Substitutions in a minibinder against a methylated-DNA methyltransferase

The target was methylated-DNA--protein-cysteine methyltransferase from Candidatus Cloacimonadota.

Target sequence, possibly a single domain of the protein: MSERVFYNSPDGFFHLLLEIEEETIMSMNFCPAQVSSQPSNDLEREIFRQFDLYFTGRSKEFDLPFFATGTVFQLMVWEEVMRIPYGKTLTYKEIAERIANPNASRAVGRALNKNPVPILIPCHRVIGSKGKLTGYGAGIAIKKKLLELERSNL

Starting binder sequence: PTIDEMAAMAERKAPELEEMLPGDPDFERTGLVAILVMRENENGGPRLFRIILKAGKVISVVQL

Predicted starting complex, target first:
């Protein structure tokens, strides 16, 4: 049975809907502002704690359980994205090169748009050539804000 | 959670997960579902795993 958890960042800019099953995050989506859920178990309290630390620049890492499902190609992309350090970026072409498929930049972008747990799989750290912020499932404004948060806390 | 527990969860979820992939060329060609799993281990800190399923069965679990 899935549980829906609404989380709002301390500055009020980011609003997340998490879906949890068997004490595991199954998906996250940016959503319109909602009243935050009241954490009702240890996982939910830890989710709120870690996201509060992340959004206030006091933590650069997450240690939260998740299940991110996709195709083999999508996972190859998501695995490389997990290796991008906090505050750093790679281009779509660089990701394509790392998965040994250098002509697949557009397919990399599509795989990133299928990311079921943004932020935890940090697809916001993948950018276009010359630093362009092209494409992000939740919109460019959120991607820009996430990148600004991380860069300002290096 | 153990490898067996992760595999069991993946197999329980497989029908729902396969319904999310129809039309994807990689899935249509291979029949493979892939899961990236984050879990804490007994010594603390996160550990990342890749699970591959075919026809509803786990065929591979690899710690990354």
């Amino acid at each position: 049975m899935s549980e829906r958890v609404f989380y709002n960042s301390p500055d009020g800019f980011f609003h997340l809907l998490l879906e949890i099953e068997e004490e595991t995050i199954m998906s996250m989506n940016f959503c319109p502002a909602q009243v935050s859920s009241q954490p009702s178990n240890d996982l939910e309290r830890e989710i709120f704690r870690q996201f509060d630390l992340y959004f206030t620049g006091r933590s650069k890492e997450f240690d939260l359980p998740f299940f991110a499902t996709g195709t083999v190609f999508q996972l190859m992309v998501w695995e490389e994205v997990m290796r991008i350090p906090y505050g750093k970026t790679l281009t779509y072409k660089e990701i394509a090169e790392r998965i040994a498929n250098p002509n697949a930049s557009r397919a990399v972008g599509r795989a990133l748009n299928k990311n079921p747990v943004p932020i935890l799989i940090p697809c916001h750290r993948v950018i276009g050539s010359k630093g362009k912020l092209t494409g992000y499932g939740a919109g460019i404004a959120i991607k820009k804000k996430l990148l600004e948060l991380e860069r300002s806390n290096l | 959670p153990t490898i067996d527990e992760m595999a069991a969860m993946a197999e329980r979820k497989a029908p729902e997960l396969e319904e999310m992939l129809p039309g994807d060329p990689d899935f249509e060609r291979t029949g493979l579902v892939a899961i990236l799993v984050m879990r804490e281990n007994e010594n603390g800190g996160p550990r990342l795993f890749r699970i591959i399923l075919k026809a509803g069965k786990v065929i591979s679990v690899v710690q990354l």

All structures and outcomes described here were predicted computationally, and none has been tested by experiment.

Trial 1 made the substitution L48H in the starting binder and was predicted to destabilize the complex. Leu48, on the binder's second strand, lay against the target's Met82, as did the histidine. A polar ring was probably a poorer partner than leucine for the nonpolar methionine. The starting design remained the running best.

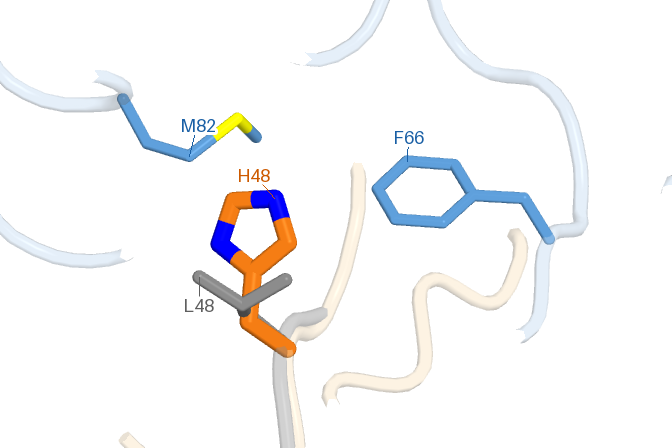
L48H near the target's Phe66 and Met82, with the old side chain in gray, the new one in orange and target residues in blue. Dashes in these pictures mark polar contacts in a single prediction; only those that persist from model to model count as bonds in the text.

In trial 2, M9V left predicted affinity about the same and was not kept. Met9, in the binder's first helix, reached the target's Glu22, Thr24, Met26 and Phe67, whereas the shorter valine reached only Glu22 and Phe67. The binder's Met6 settled against Thr24 and Phe67, and its Ala10 against Phe67, which may have compensated.

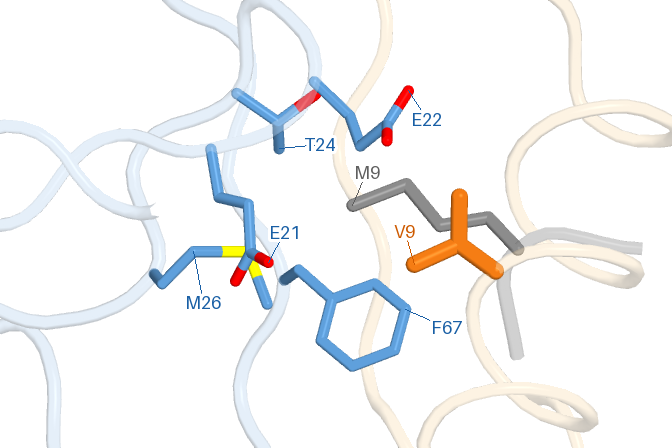
M9V beside the target's Glu21, Glu22, Thr24, Met26 and Phe67.

The modelled interaction got weaker with A34V in trial 3. Ala34, on the binder's first strand, made a backbone hydrogen bond with the target's Gly70 and touched its Val72 and Leu75. Valine preserved these contacts, but hydrogen bonds from the binder's Asp26 and Arg39 to the target's Val72 and Thr24 were lost. A branched side chain may have crowded the site.

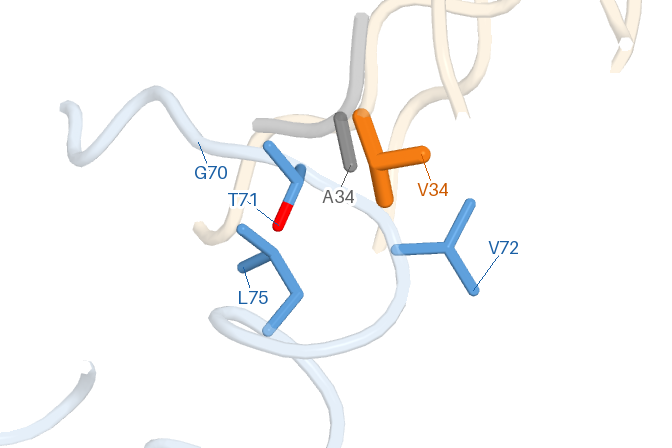
A34V among the target's Gly70, Thr71, Val72 and Leu75.

Trial 4, V33I, came out level in the prediction and was set aside. At this first-strand position, valine and isoleucine alike only grazed the target's Thr69 and Gly70, so the extra carbon apparently had little to rest against.

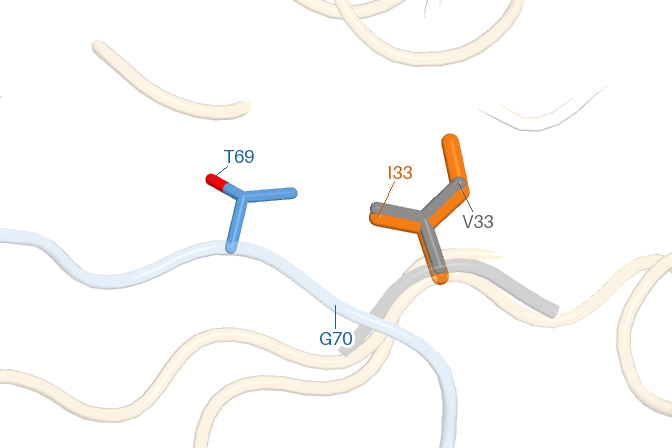
V33I next to the target's Thr69 and Gly70.

D26H, in trial 5, also made no appreciable difference to expected affinity. Asp26, in the binder's second helix, touched the target's Thr71 and hydrogen-bonded to the backbone of its Val72 and Phe73. Histidine gave up those bonds but rested against both Thr71 and Phe73, perhaps an even exchange. The aspartate was retained.

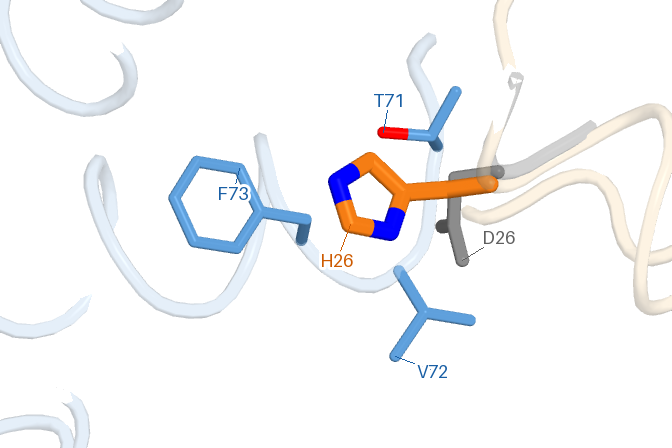
D26H with the target's Thr71, Val72 and Phe73.

Trial 6 combined M6L with M38I and came out behind in the prediction. In the binder's first helix, Leu6 made fuller contact with the target's Phe67 than methionine had. On the first strand, Ile38 kept the backbone bond to the target's Phe66 and added contact with Pro65, while the binder's Leu36 lost touch with the target's Trp78. That loss may have mattered, but neither substitution was tested alone.

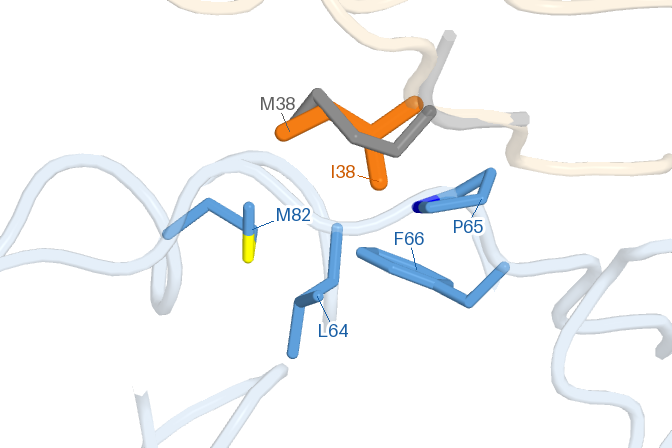
M38I near the target's Leu64, Pro65, Phe66 and Met82.

In trial 7, L64N was expected to reduce affinity. The binder's C-terminal leucine had leaned on the target's Glu79, and asparagine formed a hydrogen bond to it instead. Hydrogen bonds at a protein surface compete with water, so this one may have been worth less than the packing it replaced.

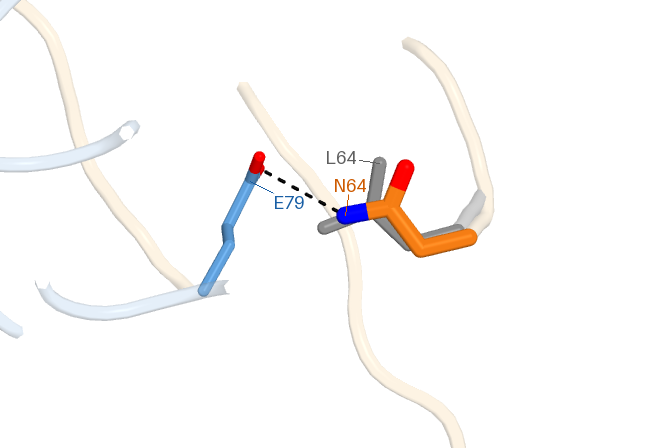
L64N beside the target's Glu79.

Trial 8 introduced I35L, which was predicted to destabilize the complex. From the binder's first strand, both isomers contacted the target's Phe67 and Thr69, so those contacts did not explain the result. One possibility is that isoleucine, being branched at its beta carbon, better supported the strand conformation.

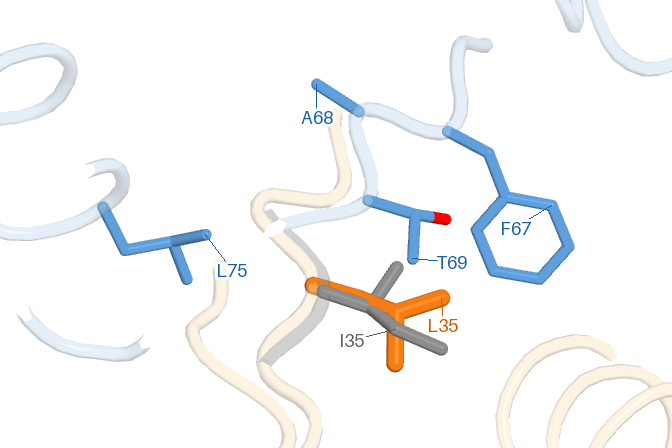
I35L with the target's Phe67, Ala68, Thr69 and Leu75.

A34M weakened the modelled interaction in trial 9. Methionine kept alanine's contacts with the target's Gly70, Val72 and Leu75, but the binder's Asp26 again lost its hydrogen bond to the Val72 backbone. Since both valine and the unbranched methionine fared worse than alanine, size seemed a likelier cause than branching.

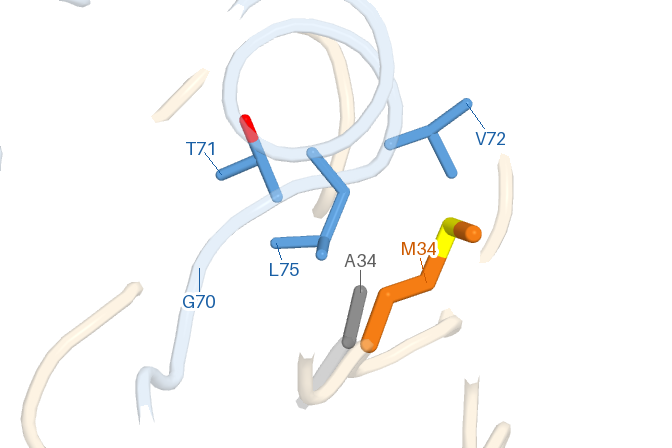
A34M among the target's Gly70, Thr71, Val72 and Leu75.

With V33M in trial 10, predicted stability hardly moved. Methionine lay against the target's Thr69, which valine had only brushed, but the added contact brought no evident benefit. The starting design was still the running best.

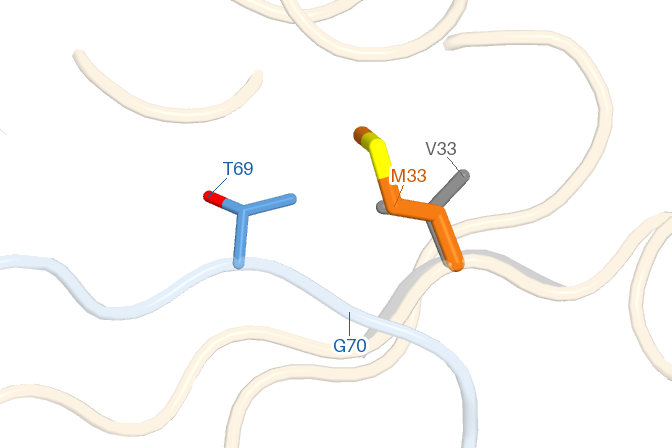
V33M next to the target's Thr69 and Gly70.

Trial 11 paired E40H with G45E and was expected to enhance affinity. Glu40, on the binder's first strand, had held a negative charge close to the target's Asp63. Histidine instead touched Asp63 and hydrogen-bonded to its backbone, and the binder's Met38 gained contact with the target's Pro65. On the binder's second strand, Gly45 had scarcely reached Asp63, and Glu45 made no lasting contact. Relief of charge repulsion was a plausible cause, although the substitutions were not separated. Both were carried forward in the new running best.

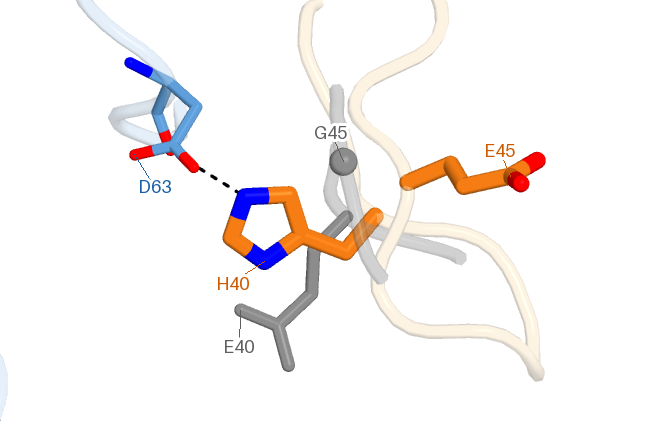
E40H and G45E with the target's Asp63.

Against this new background, V33D came out behind in the prediction in trial 12. Aspartate only skimmed the target's Gly70, and the binder's Leu36 lost contact with the target's Ile121. Isoleucine and methionine had been tolerated here, which suggested that the trouble lay in aspartate's charge or its poor fit to a strand.

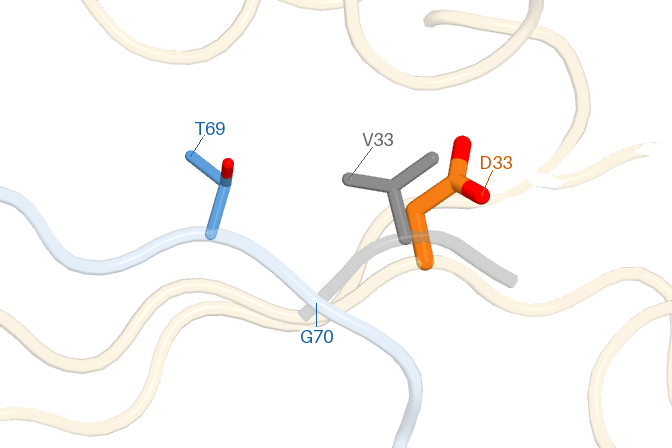
V33D next to the target's Thr69 and Gly70.

In trial 13, R39A was predicted to stabilize the complex. Arg39, on the binder's first strand, had hydrogen-bonded to the target's Thr24 and lain against Thr24 and Phe67, whereas alanine had no persistent contact. However, the binder's Met6 now reached Thr24, and its Pro1 met the target's Glu23 and Pro65. Removing the long arginine may have let the binder's N-terminal end settle closer. R39A joined the running best.

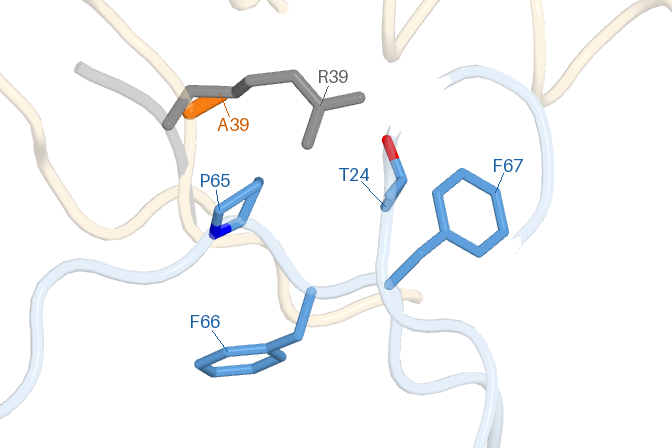
R39A near the target's Thr24, Pro65, Phe66 and Phe67.

Trial 14, L17M, left the modelled interaction about as strong as before and was not adopted. From the binder's first helix, either side chain covered the target's Phe67 and Thr69, suggesting that these similarly sized nonpolar residues could do the same job.

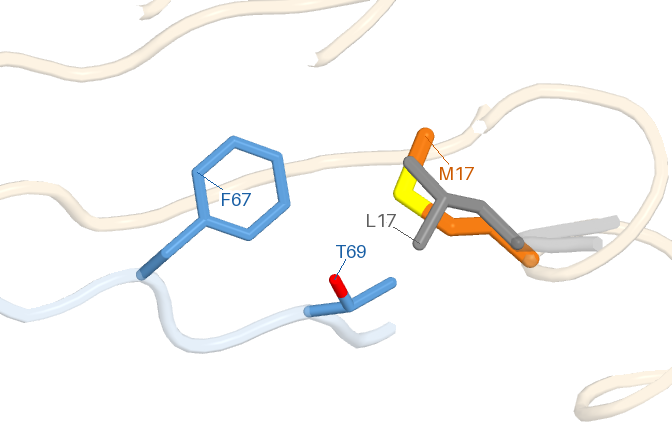
L17M beside the target's Phe67 and Thr69.

I35W and L36I together, in trial 15, were expected to reduce affinity greatly. On the binder's first strand, Trp35 still met the target's Phe67 and Thr69. Leu36 had sat among the target's Phe66, Leu75, Trp78 and Ile121, and isoleucine exchanged the Ile121 contact for one with Glu79. The binder's Lys13, Leu17 and Leu21 also lost contact with the target's Met26, Phe67 and Gly70, respectively. The bulky tryptophan may have displaced the first helix while isoleucine fitted its pocket less well, but their shares could not be distinguished.

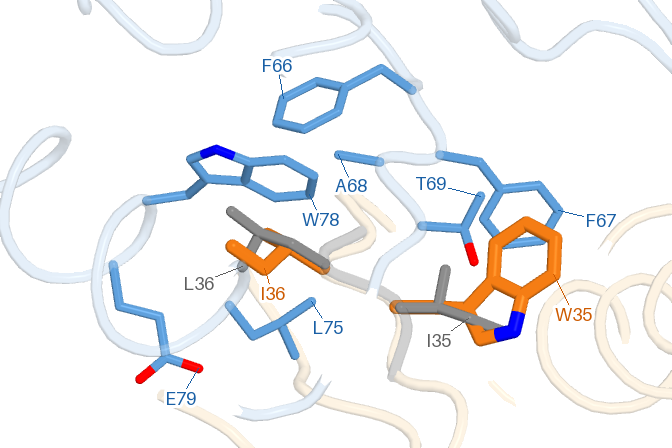
L36I and I35W with the target's Phe66, Phe67, Ala68, Thr69, Leu75, Trp78 and Glu79.

P22K came out ahead in the prediction in trial 16 and entered the running best. Neither proline nor lysine in this binder loop made consistent contact with the target, and the binder's Ile35 lost its contact with the target's Thr69, so the contacts did not account for the gain. Releasing proline's constraint on the backbone, or adding positive charge toward an acidic target, might have helped.

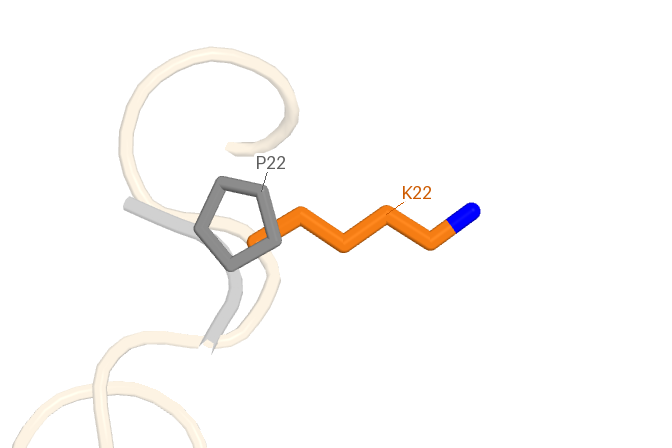
P22K in the binder, with no target residue near enough to be drawn.

Trial 17 made P1Y and A34N, and the modelled interaction got much weaker. At the binder's N-terminus, tyrosine kept proline's contact with the target's Glu23 but not with Pro65. The binder's Asn34 lost the backbone pairing with the target's Gly70 and the contact with Val72, forming a backbone hydrogen bond to Thr69 instead. The binder's Asp26 and Leu32 also came away from the target's Thr71 and Val72. This fitted the earlier signs that position 34 had little room, though P1Y may have contributed.

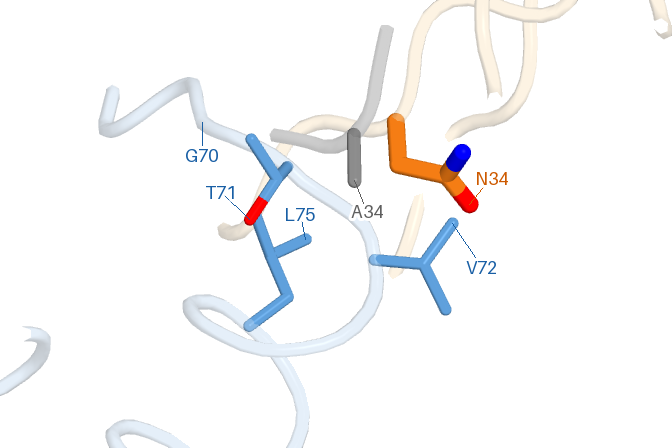
A34N among the target's Gly70, Thr71, Val72 and Leu75.

In trial 18, I35W with L36A was predicted to destabilize the complex severely. The binder's Ala36 kept the backbone bond to the target's Ala68 and the contact with Leu75, but no longer reached Phe66, Trp78 or Ile121, probably leaving a hydrophobic pocket underfilled. The binder's Trp35 touched the target's Thr69 as well as Phe67. Because I35W accompanied both substitutions at position 36, it could have caused much of either loss.

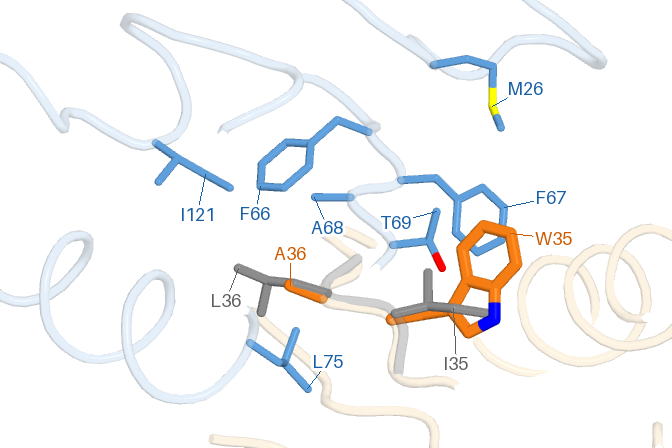
L36A and I35W with the target's Met26, Phe66, Phe67, Ala68, Thr69, Leu75 and Ile121.

Trial 19, I52L, left expected affinity essentially unchanged and was not kept. On the binder's second strand, both residues made only glancing contact with the target's Val72, probably too little for their difference in shape to matter.

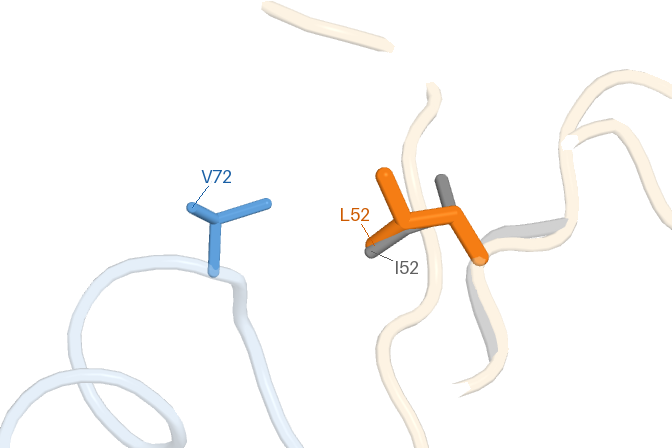
I52L near the target's Val72.

The best design overall was that of trial 16, which carried P22K, R39A, E40H and G45E and came out far ahead of the starting design in the prediction.

Its sequence: PTIDEMAAMAERKAPELEEMLKGDPDFERTGLVAILVMAHNENGEPRLFRIILKAGKVISVVQL

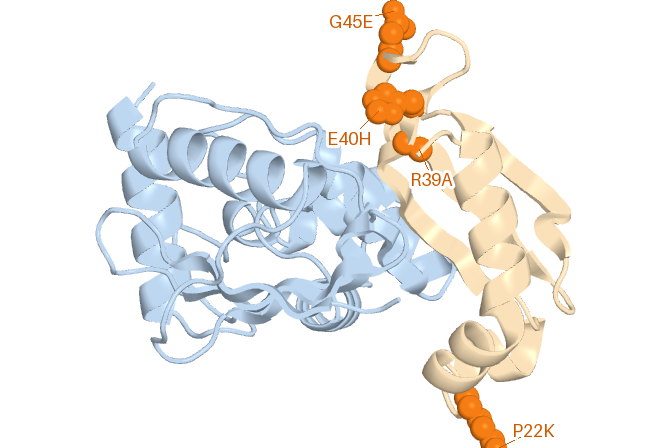
The whole final complex, with the target in pale blue, the binder in pale orange and side chains that differ from the start as orange spheres.

For this target, the predictions favored a binder strand whose positions 34, 36 and 38 paired through the backbone with the target's Gly70, Ala68 and Phe66. Along that strand they preferred a small alanine at 34, facing the target's Val72 and Leu75, and isoleucine at 35, against its Phe67. The best design also kept leucine at 36, among the target's Phe66, Leu75, Trp78 and Ile121, and methionine at 38, though these positions were varied only alongside others.

Around the strand, the favored binder placed nonpolar residues at 9 and 17 over the target's Phe67, with some freedom of shape, and leucines at 48 and 64 against its Met82 and Glu79. The binder's Arg12, Lys13 and Arg50 formed salt bridges with the target's Glu22, Glu21 and Glu79, respectively, but were never varied. The predictions also favored alanine over arginine at 39, lysine over proline at 22, and histidine at 40 together with glutamate at 45, a pairing that removed an acid from beside the target's Asp63. They argued against larger residues at 34, aspartate at 33, the polar replacements tried at 48 and 64, and tryptophan at 35 combined with the loss of leucine at 36.